# Shaping a helical minibinder against bacterial glutaredoxin

A reactive cysteine is the signature residue of bacterial glutaredoxin, a small protein that carries out thiol–disulfide exchange. On this target it sits between a leucine–valine pair in a loop and a proline–tyrosine pair at the start of a helix.

The target sequence is: MSQPEITIYSTLVCPYCVAAKNFLKSKNLEWKEIRIDLDPAEREKMMARAKRTSVPQIFVGDVHVGGYDDMMALHREGKFEPLLAGSKE

The starting design, a helical minibinder of 92 residues, is: SELEENKQIVRYLIEAKRQMRRELREAGRRGKGAELLLEAWEMDGESYERMFRRMESDDPELIELIREFRELFNEVYEEAKRIVAALRRRRQ

In silico complex, binder last:
Amino acid sequence: MSQPEITIYSTLVCPYCVAAKNFLKSKNLEWKEIRIDLDPAEREKMMARAKRTSVPQIFVGDVHVGGYDDMMALHREGKFEPLLAGSKE
Amino acid sequence: SELEENKQIVRYLIEAKRQMRRELREAGRRGKGAELLLEAWEMDGESYERMFRRMESDDPELIELIREFRELFNEVYEEAKRIVAALRRRRQ
Repeated sequence: MSQPEITIYSTLVCPYCVAAKNFLKSKNLEWKEIRIDLDPAEREKMMARAKRTSVPQIFVGDVHVGGYDDMMALHREGKFEPLLAGSKE
Repeated sequence: SELEENKQIVRYLIEAKRQMRRELREAGRRGKGAELLLEAWEMDGESYERMFRRMESDDPELIELIREFRELFNEVYEEAKRIVAALRRRRQ
């Protein structure tokens, strides 16, 4: 029924963050946005959780998708959409 | 195609920058948050140029879209500097 929560760690002006959000919007998907430019503690959490220092960092549920390029690669391979269906397994 | 995808990305950037202008004006009106936004923009400006360099194209439409974005970016950036300066003067 409901999709897994999509989380994007972002900054307001990050170009690939903008691209990621607009891709999700084009698929009529909702996301939780965590603005690390407004919250240094969330920046620390992102780095620990993703093992990366750059934005965007995208999660579907607890699955770390990666950045914009990673998400688009999964999409082109037909592997992003199954994450949204929720894990049956 | 990659070229058409890149054009669409720049169109999204233009729309997002217009929205960012609205957020900046709100932050300036409230007297809080504009300085943080300005700092983020200084960091992100290089990211935009890195992205555009990766797009490398002779396509006239993409070139014009990037030019349009750069003009808008500069307009918003200059407005951000004025807002932050005015806020700093009021705190003095």

All structures and outcomes described here are computed predictions, plausible but never measured. Each round makes one change to the parent sequence, meaning the best design so far, and is judged against it. The changed residue always belongs to the binder.

## Round 1: Ser47Phe

Ser47Phe replaces a small polar side chain on helix 2 with an aromatic ring. The starting design has no reliable placement on the target, so Ser47 has no assignable partners. Introducing Ser47Phe is predicted to lower binding. The variant cannot be placed reliably either, which leaves the loss unexplained, and the parent sequence stands.

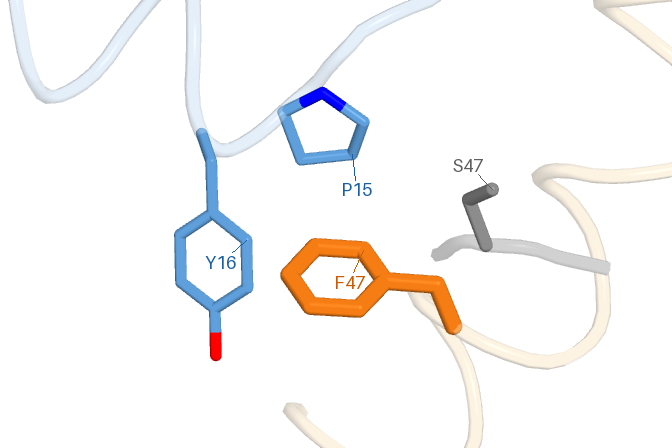
Ser47Phe is shown with target Pro15 and Tyr16, with the old side chain in gray, the new one in orange and target residues in blue. Only one of the repeated predictions is pictured each time, with dashes for its possible hydrogen bonds; the text follows the consensus of the predictions, so the two can differ.

## Round 2: Leu13Asp

Leu13Asp puts a negative charge on helix 1, replacing a leucine whose contacts are likewise uncertain. What happens to predicted binding is that it goes down. There is still no trustworthy complex to inspect, though aspartate is generally a poor substitute for leucine in both helix formation and nonpolar packing. Leu13 stays.

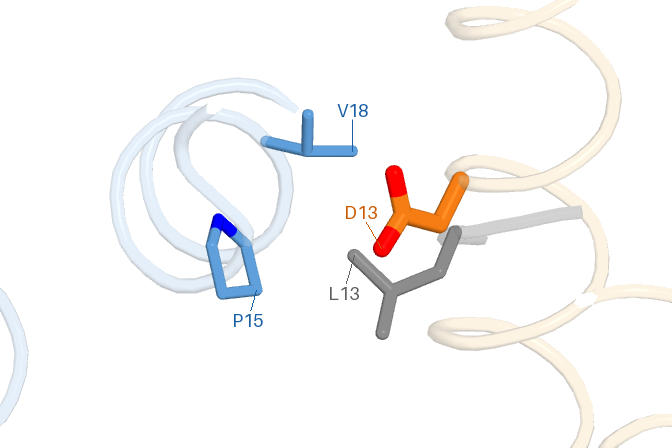
Leu13Asp is shown with target Pro15 and Val18.

## Round 3: Tyr12Gln

Tyr12Gln trades a ring on helix 1, again without dependable contacts, for a flexible amide. The way I see it, this is a large gain for predicted binding. The binder now takes a defined position, with Gln12 just brushing target Val18, Asn22 and Lys25. Such light contact suggests that the benefit comes mostly from removing an obstructive ring. Tyr12Gln joins the parent sequence.

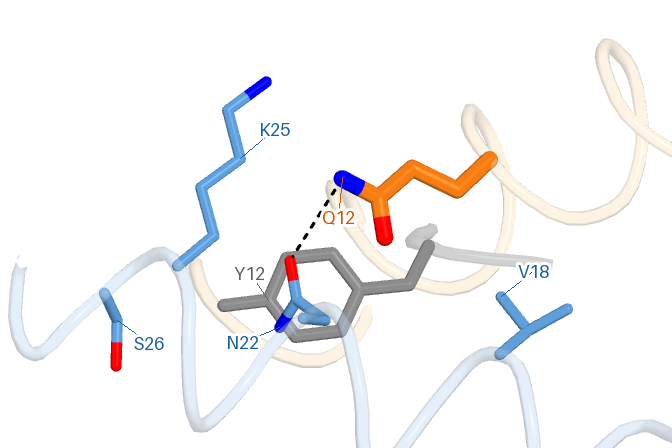
Tyr12Gln is shown with target Val18, Asn22, Lys25 and Ser26.

## Round 4: Met51Gly

Met51Gly removes a helix 2 side chain that rests against target Pro15 and Tyr16. Introducing it is expected to lower binding sharply. Glycine hardly reaches either ring, and amid other shifts binder Tyr48 loses its hydrogen bond to the backbone of target Val13. Methionine probably provides a pliable nonpolar cover for the two rings, and glycine may also loosen the helix. Met51 stays.

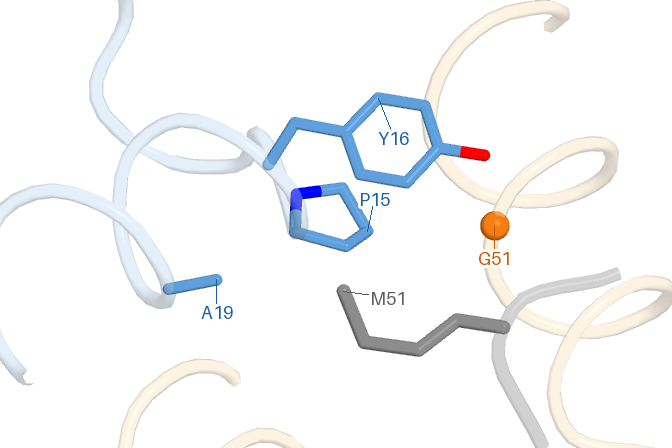
Met51Gly is shown with target Pro15, Tyr16 and Ala19.

## Round 5: Arg54Tyr

Arg54Tyr replaces a helix 2 arginine that hydrogen-bonds to target Tyr16 and forms a salt bridge with target Asp69. What happens to modelled binding is that it falls a long way. The new tyrosine makes neither interaction and only grazes Tyr16. The cost could come from the lost polar contacts or from accommodating a large ring, and this round cannot separate the two. Arg54 is kept.

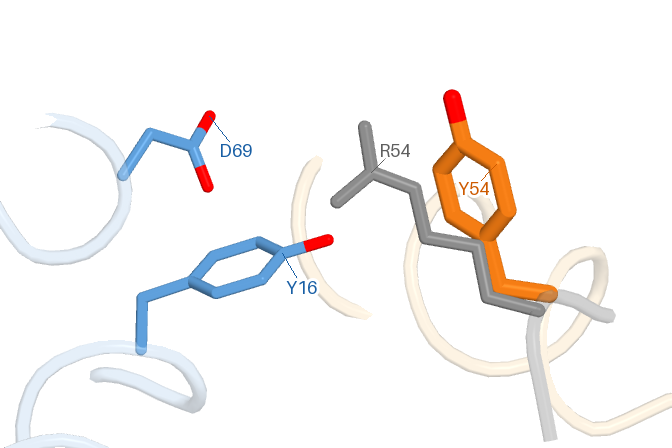
Arg54Tyr is shown with target Tyr16 and Asp69.

## Round 6: Ile9Trp

Ile9Trp enlarges a helix 1 residue that lies against target Ala19 and Asn22. As I read the prediction, it is a large loss for binding. The binder no longer settles into a credible position. A likely reason is that tryptophan cannot fit where helix 1 meets the target helix. Ile9 remains.

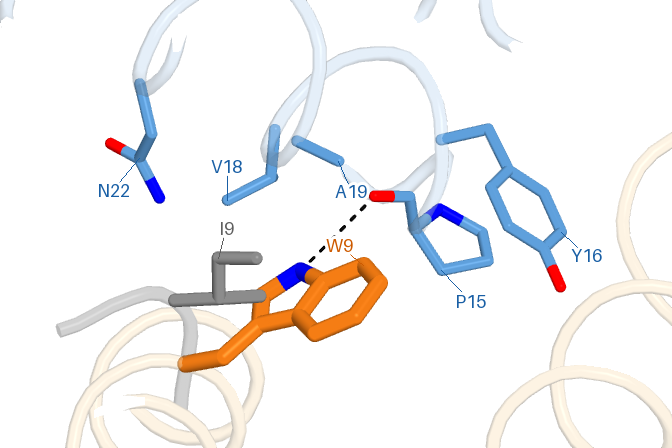
Ile9Trp is shown with target Pro15, Tyr16, Val18, Ala19 and Asn22.

## Round 7: Lys17Ala

Lys17Ala shortens a charged helix 1 residue that only skims target Val13. Introducing it is predicted to raise binding greatly. Ala17 makes equally little contact, but its neighbors shift: binder Ala16 settles onto target Leu12 and Val13, and binder Gln12 onto target Val18, while binder Ile9 leaves target Ala19 and Asn22.

Removing a long, charged side chain plausibly lets helix 1 sit closer to the nonpolar loop, so a residue can matter while touching very little itself. The parent sequence now carries Tyr12Gln/Lys17Ala.

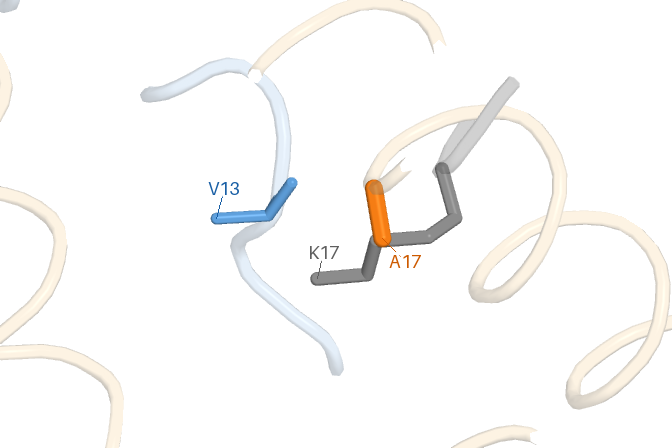
Lys17Ala is shown with target Val13.

## Round 8: Tyr48Arg

Tyr48Arg alters a helix 2 residue that leans on target Val13 and Pro15 and hydrogen-bonds to the Val13 backbone. What happens to predicted binding is that it stays about where it was. Arginine keeps that bond and the Pro15 contact, which may be enough to stand in for tyrosine, although binder Ser47 and Met51 give up some contact nearby. The change is not carried forward.

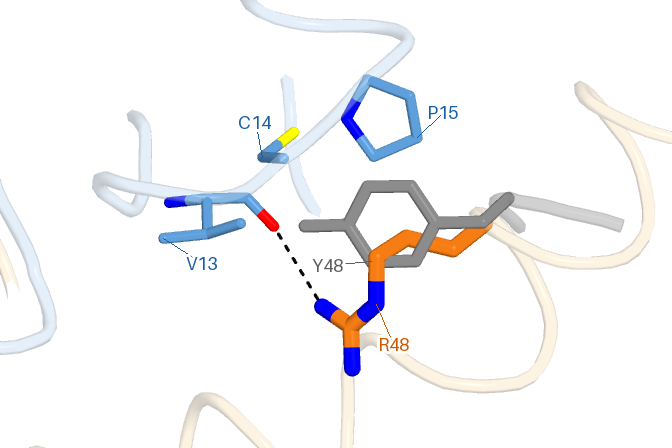
Tyr48Arg is shown with target Val13, Cys14 and Pro15.

## Round 9: Gln12Phe

Gln12Phe puts a ring back on helix 1, where glutamine now rests on target Val18 and hydrogen-bonds to target Asn22. The way I see it, this is a large loss for modelled binding. Phenylalanine spreads over target Val18, Asn22 and Lys25 but cannot make the hydrogen bond. Binder Ala16 also comes off target Val13, and binder Glu39 loses its salt bridge to target Arg43. Together with round 3, this suggests that a ring here pushes the binder out of register. Gln12 stays.

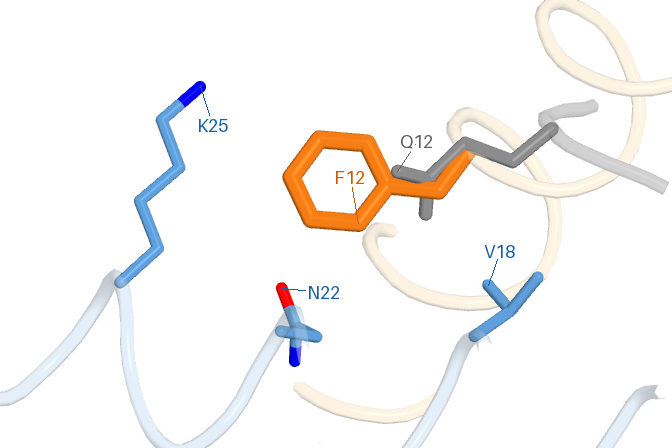
Gln12Phe is shown with target Val18, Asn22 and Lys25.

## Round 10: Tyr48Ser

Tyr48Ser shrinks the helix 2 tyrosine that contacts target Val13 and Pro15 and bonds to the Val13 backbone. Introducing it is expected to raise binding. Serine scarcely reaches either residue and the hydrogen bond disappears, while binder Ile9 regains target Ala19. The local contacts do not explain the gain, though a smaller residue may let the helices seat more comfortably. The parent sequence becomes Tyr12Gln/Lys17Ala/Tyr48Ser.

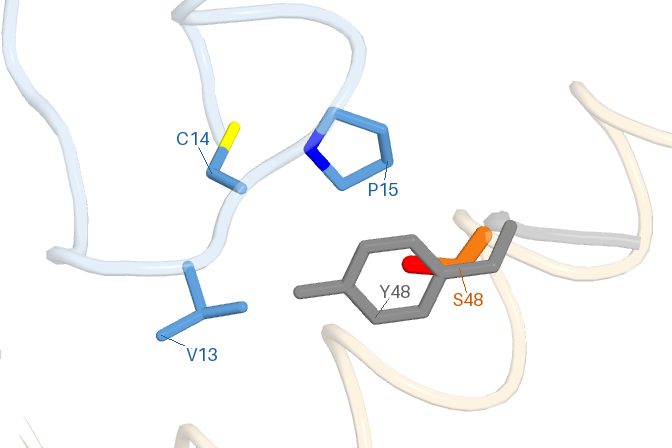
Tyr48Ser is shown with target Val13, Cys14 and Pro15.

## Round 11: Phe69Asn

Phe69Asn swaps a helix 3 ring that touches target Val13 for a small amide. What happens to computed binding is that it stays put. Asn69 makes no lasting contact with the target, so the ring seems dispensable, perhaps because helices 1 and 2 already surround Val13. The parent sequence keeps Phe69.

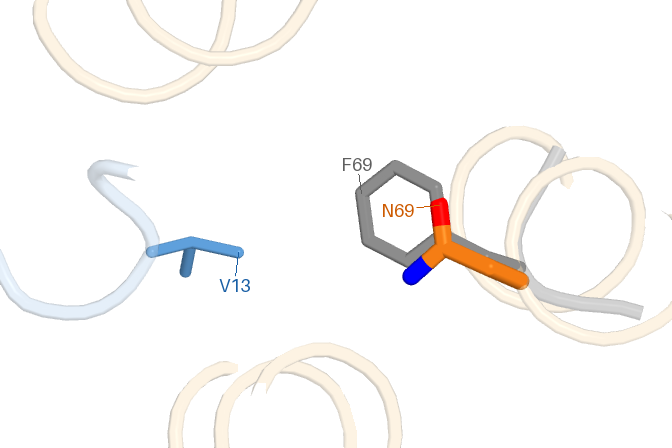
Phe69Asn is shown with target Val13.

## Round 12: Leu13Gly

Leu13Gly strips away a helix 1 side chain that now nestles against target Val13 and Pro15. I read this as a large loss for predicted binding. Glycine retains only a faint contact with Val13. It probably leaves a hollow in the nonpolar center of the interface and makes the helix more flexible too. Leu13 is retained.

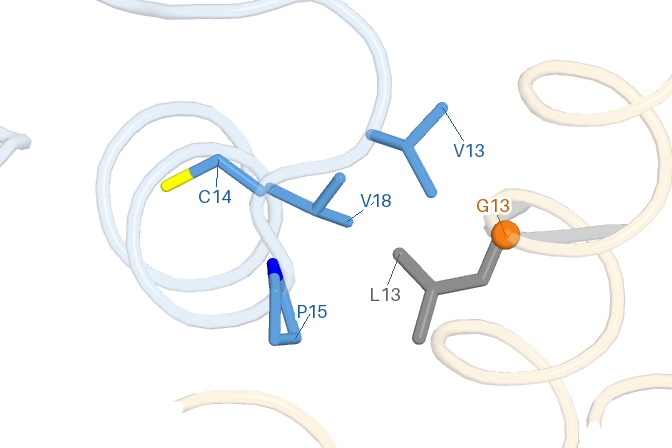
Leu13Gly is shown with target Val13, Cys14, Pro15 and Val18.

## Round 13: Arg54His

Arg54His revisits the helix 2 arginine that bonds to target Tyr16 and pairs with target Asp69. Introducing it is predicted to leave binding essentially intact. Histidine loses both interactions and merely brushes Tyr16, as tyrosine does in round 5. The missing bonds alone therefore seem unlikely to explain that earlier loss; tyrosine's greater bulk, or the different parent sequence, may matter. Arg54 stays.

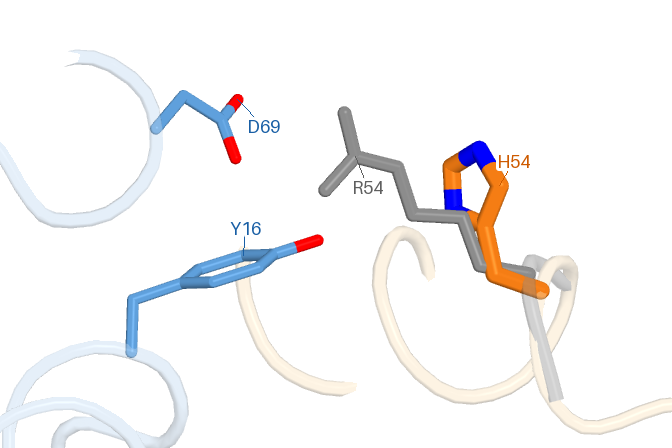
Arg54His is shown with target Tyr16 and Asp69.

## Round 14: Phe69Tyr

Phe69Tyr adds a hydroxyl to the helix 3 ring that meets target Val13. What happens to modelled binding is that it holds steady. Tyrosine keeps the same contact and gains no new partner. With asparagine also tolerated, this looks like a permissive position, and the parent sequence is unchanged.

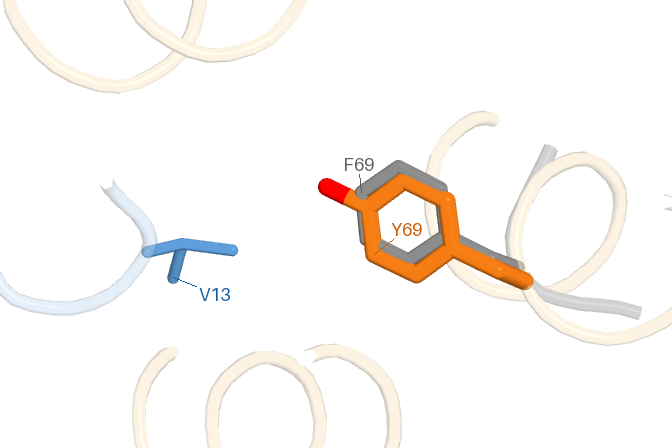
Phe69Tyr is shown with target Val13.

## Round 15: Arg50Leu

Arg50Leu removes a charge from a helix 2 position that only grazes target Tyr16. The way I see it, this is a non-event for predicted binding. Leucine is just as loosely engaged, presumably too far out for its nonpolar surface to be useful. The change is not kept.

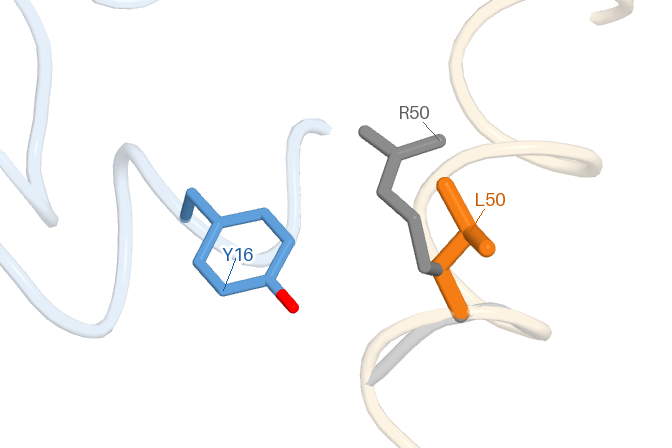
Arg50Leu is shown with target Tyr16.

## Round 16: Leu13Ile

Leu13Ile moves the branch point of the helix 1 side chain that sits on target Val13 and Pro15. Introducing it is expected to leave binding about the same. Isoleucine holds on to Pro15, though it no longer presses on Val13. A similar aliphatic volume apparently fills the space well enough. The parent sequence keeps leucine.

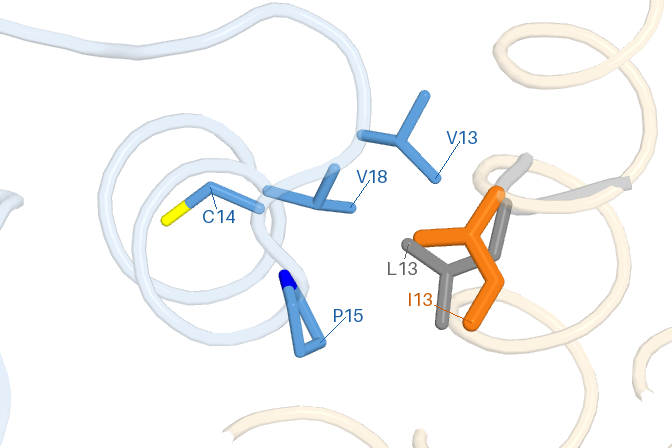
Leu13Ile is shown with target Val13, Cys14, Pro15 and Val18.

## Round 17: Ala16Lys

Ala16Lys lengthens a helix 1 residue tucked against target Leu12 and Val13. What happens to predicted binding is that it hardly moves. Lysine keeps both contacts and reaches target Val18, but brings its positive charge near target Lys21. Extra packing and repulsion may roughly cancel. Ala16 remains.

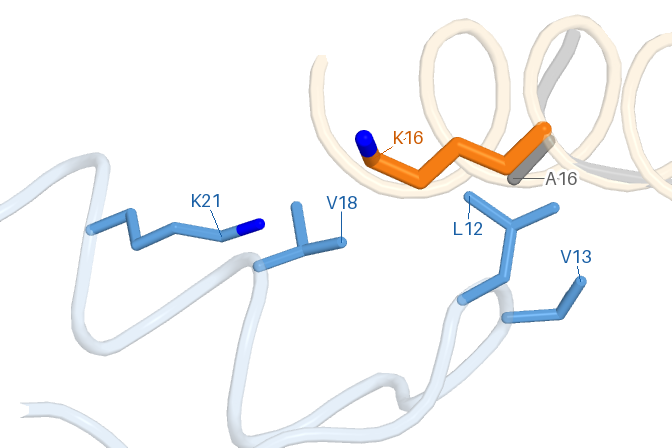
Ala16Lys is shown with target Leu12, Val13, Val18 and Lys21.

## Round 18: Ala16Phe

Ala16Phe places a ring at the same position, where alanine meets target Leu12 and Val13. As I see it, this is a large loss for computed binding. Phenylalanine touches target Leu12, Val13 and Val18, just as lysine does, so the partners alone do not explain the difference. A flexible chain can probably bend out of a tight space where a rigid ring cannot. Alanine is kept.

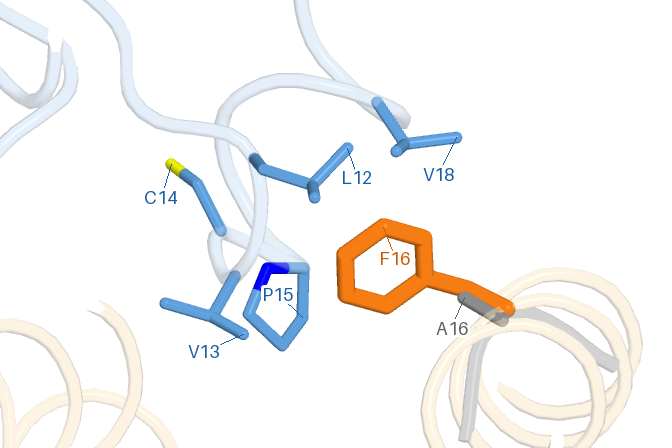
Ala16Phe is shown with target Leu12, Val13, Cys14, Pro15 and Val18, with the old binder superimposed on the new pose.

## Round 19: Leu13Tyr

Leu13Tyr puts an aromatic side chain on helix 1 in place of the leucine lying on target Val13 and Pro15. Introducing it is predicted to lower binding greatly. Tyrosine keeps Pro15 but trades Val13 for target Val18. Since isoleucine gives up Val13 at no evident cost, the ring's bulk or its polar hydroxyl is the likelier problem. Leu13 stays.

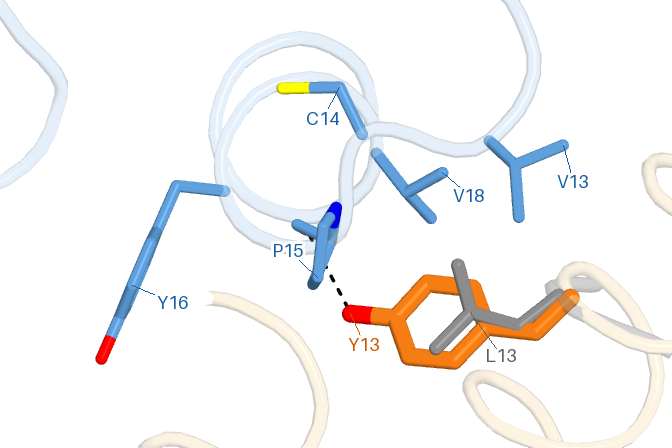
Leu13Tyr is shown with target Val13, Cys14, Pro15, Tyr16 and Val18.

## The final design

The best design overall carries Tyr12Gln/Lys17Ala/Tyr48Ser. It is predicted to bind far better than the start, and its interface is modelled with confidence.

Its sequence is: SELEENKQIVRQLIEAARQMRRELREAGRRGKGAELLLEAWEMDGESSERMFRRMESDDPELIELIREFRELFNEVYEEAKRIVAALRRRRQ

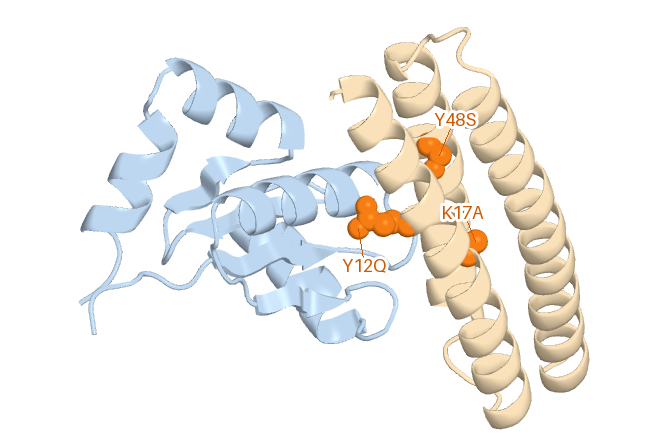
The whole final complex is shown with the target in pale blue, the binder in pale orange and the side chains that differ from the start as orange spheres.

## What this target wants from a binder

The predictions favor a close, nonpolar fit around target Leu12, Val13, Pro15 and Tyr16. Binder Leu13, Ala16 and Met20 supply it from helix 1, and Trp41, Ser47 and Met51 from helix 2. Position 13 does best with a medium aliphatic side chain, either leucine or isoleucine, and position 51 strongly prefers methionine to glycine. Along the target helix, the favored arrangement has binder Ile9 against Val18 and Ala19, and the slender amide of binder Gln12 bonded to Asn22.

Polar contacts surround this center. Binder Glu23 and Glu39 pair with target Arg35 and Arg43, and binder Asp44 hydrogen-bonds to target Thr11 while touching Cys14, although no round tests these positions. Binder Arg54 reaches target Tyr16 and Asp69, yet histidine serves about as well. Binder positions 50 and 69 tolerate the changes tried.

Small residues are favored at binder positions 17 and 48, where alanine and serine improve predicted binding while hardly touching the target. The predictions argue against glycine at binder positions 13 and 51, aspartate at 13, and large aromatic rings at 9, 12, 13, 16 and 54. Phenylalanine at 47 is also disfavored, though it is tried only without a reliable complex. Overall, they favor side chains just large enough to cover the target's nonpolar patch while letting both helices lie close against it.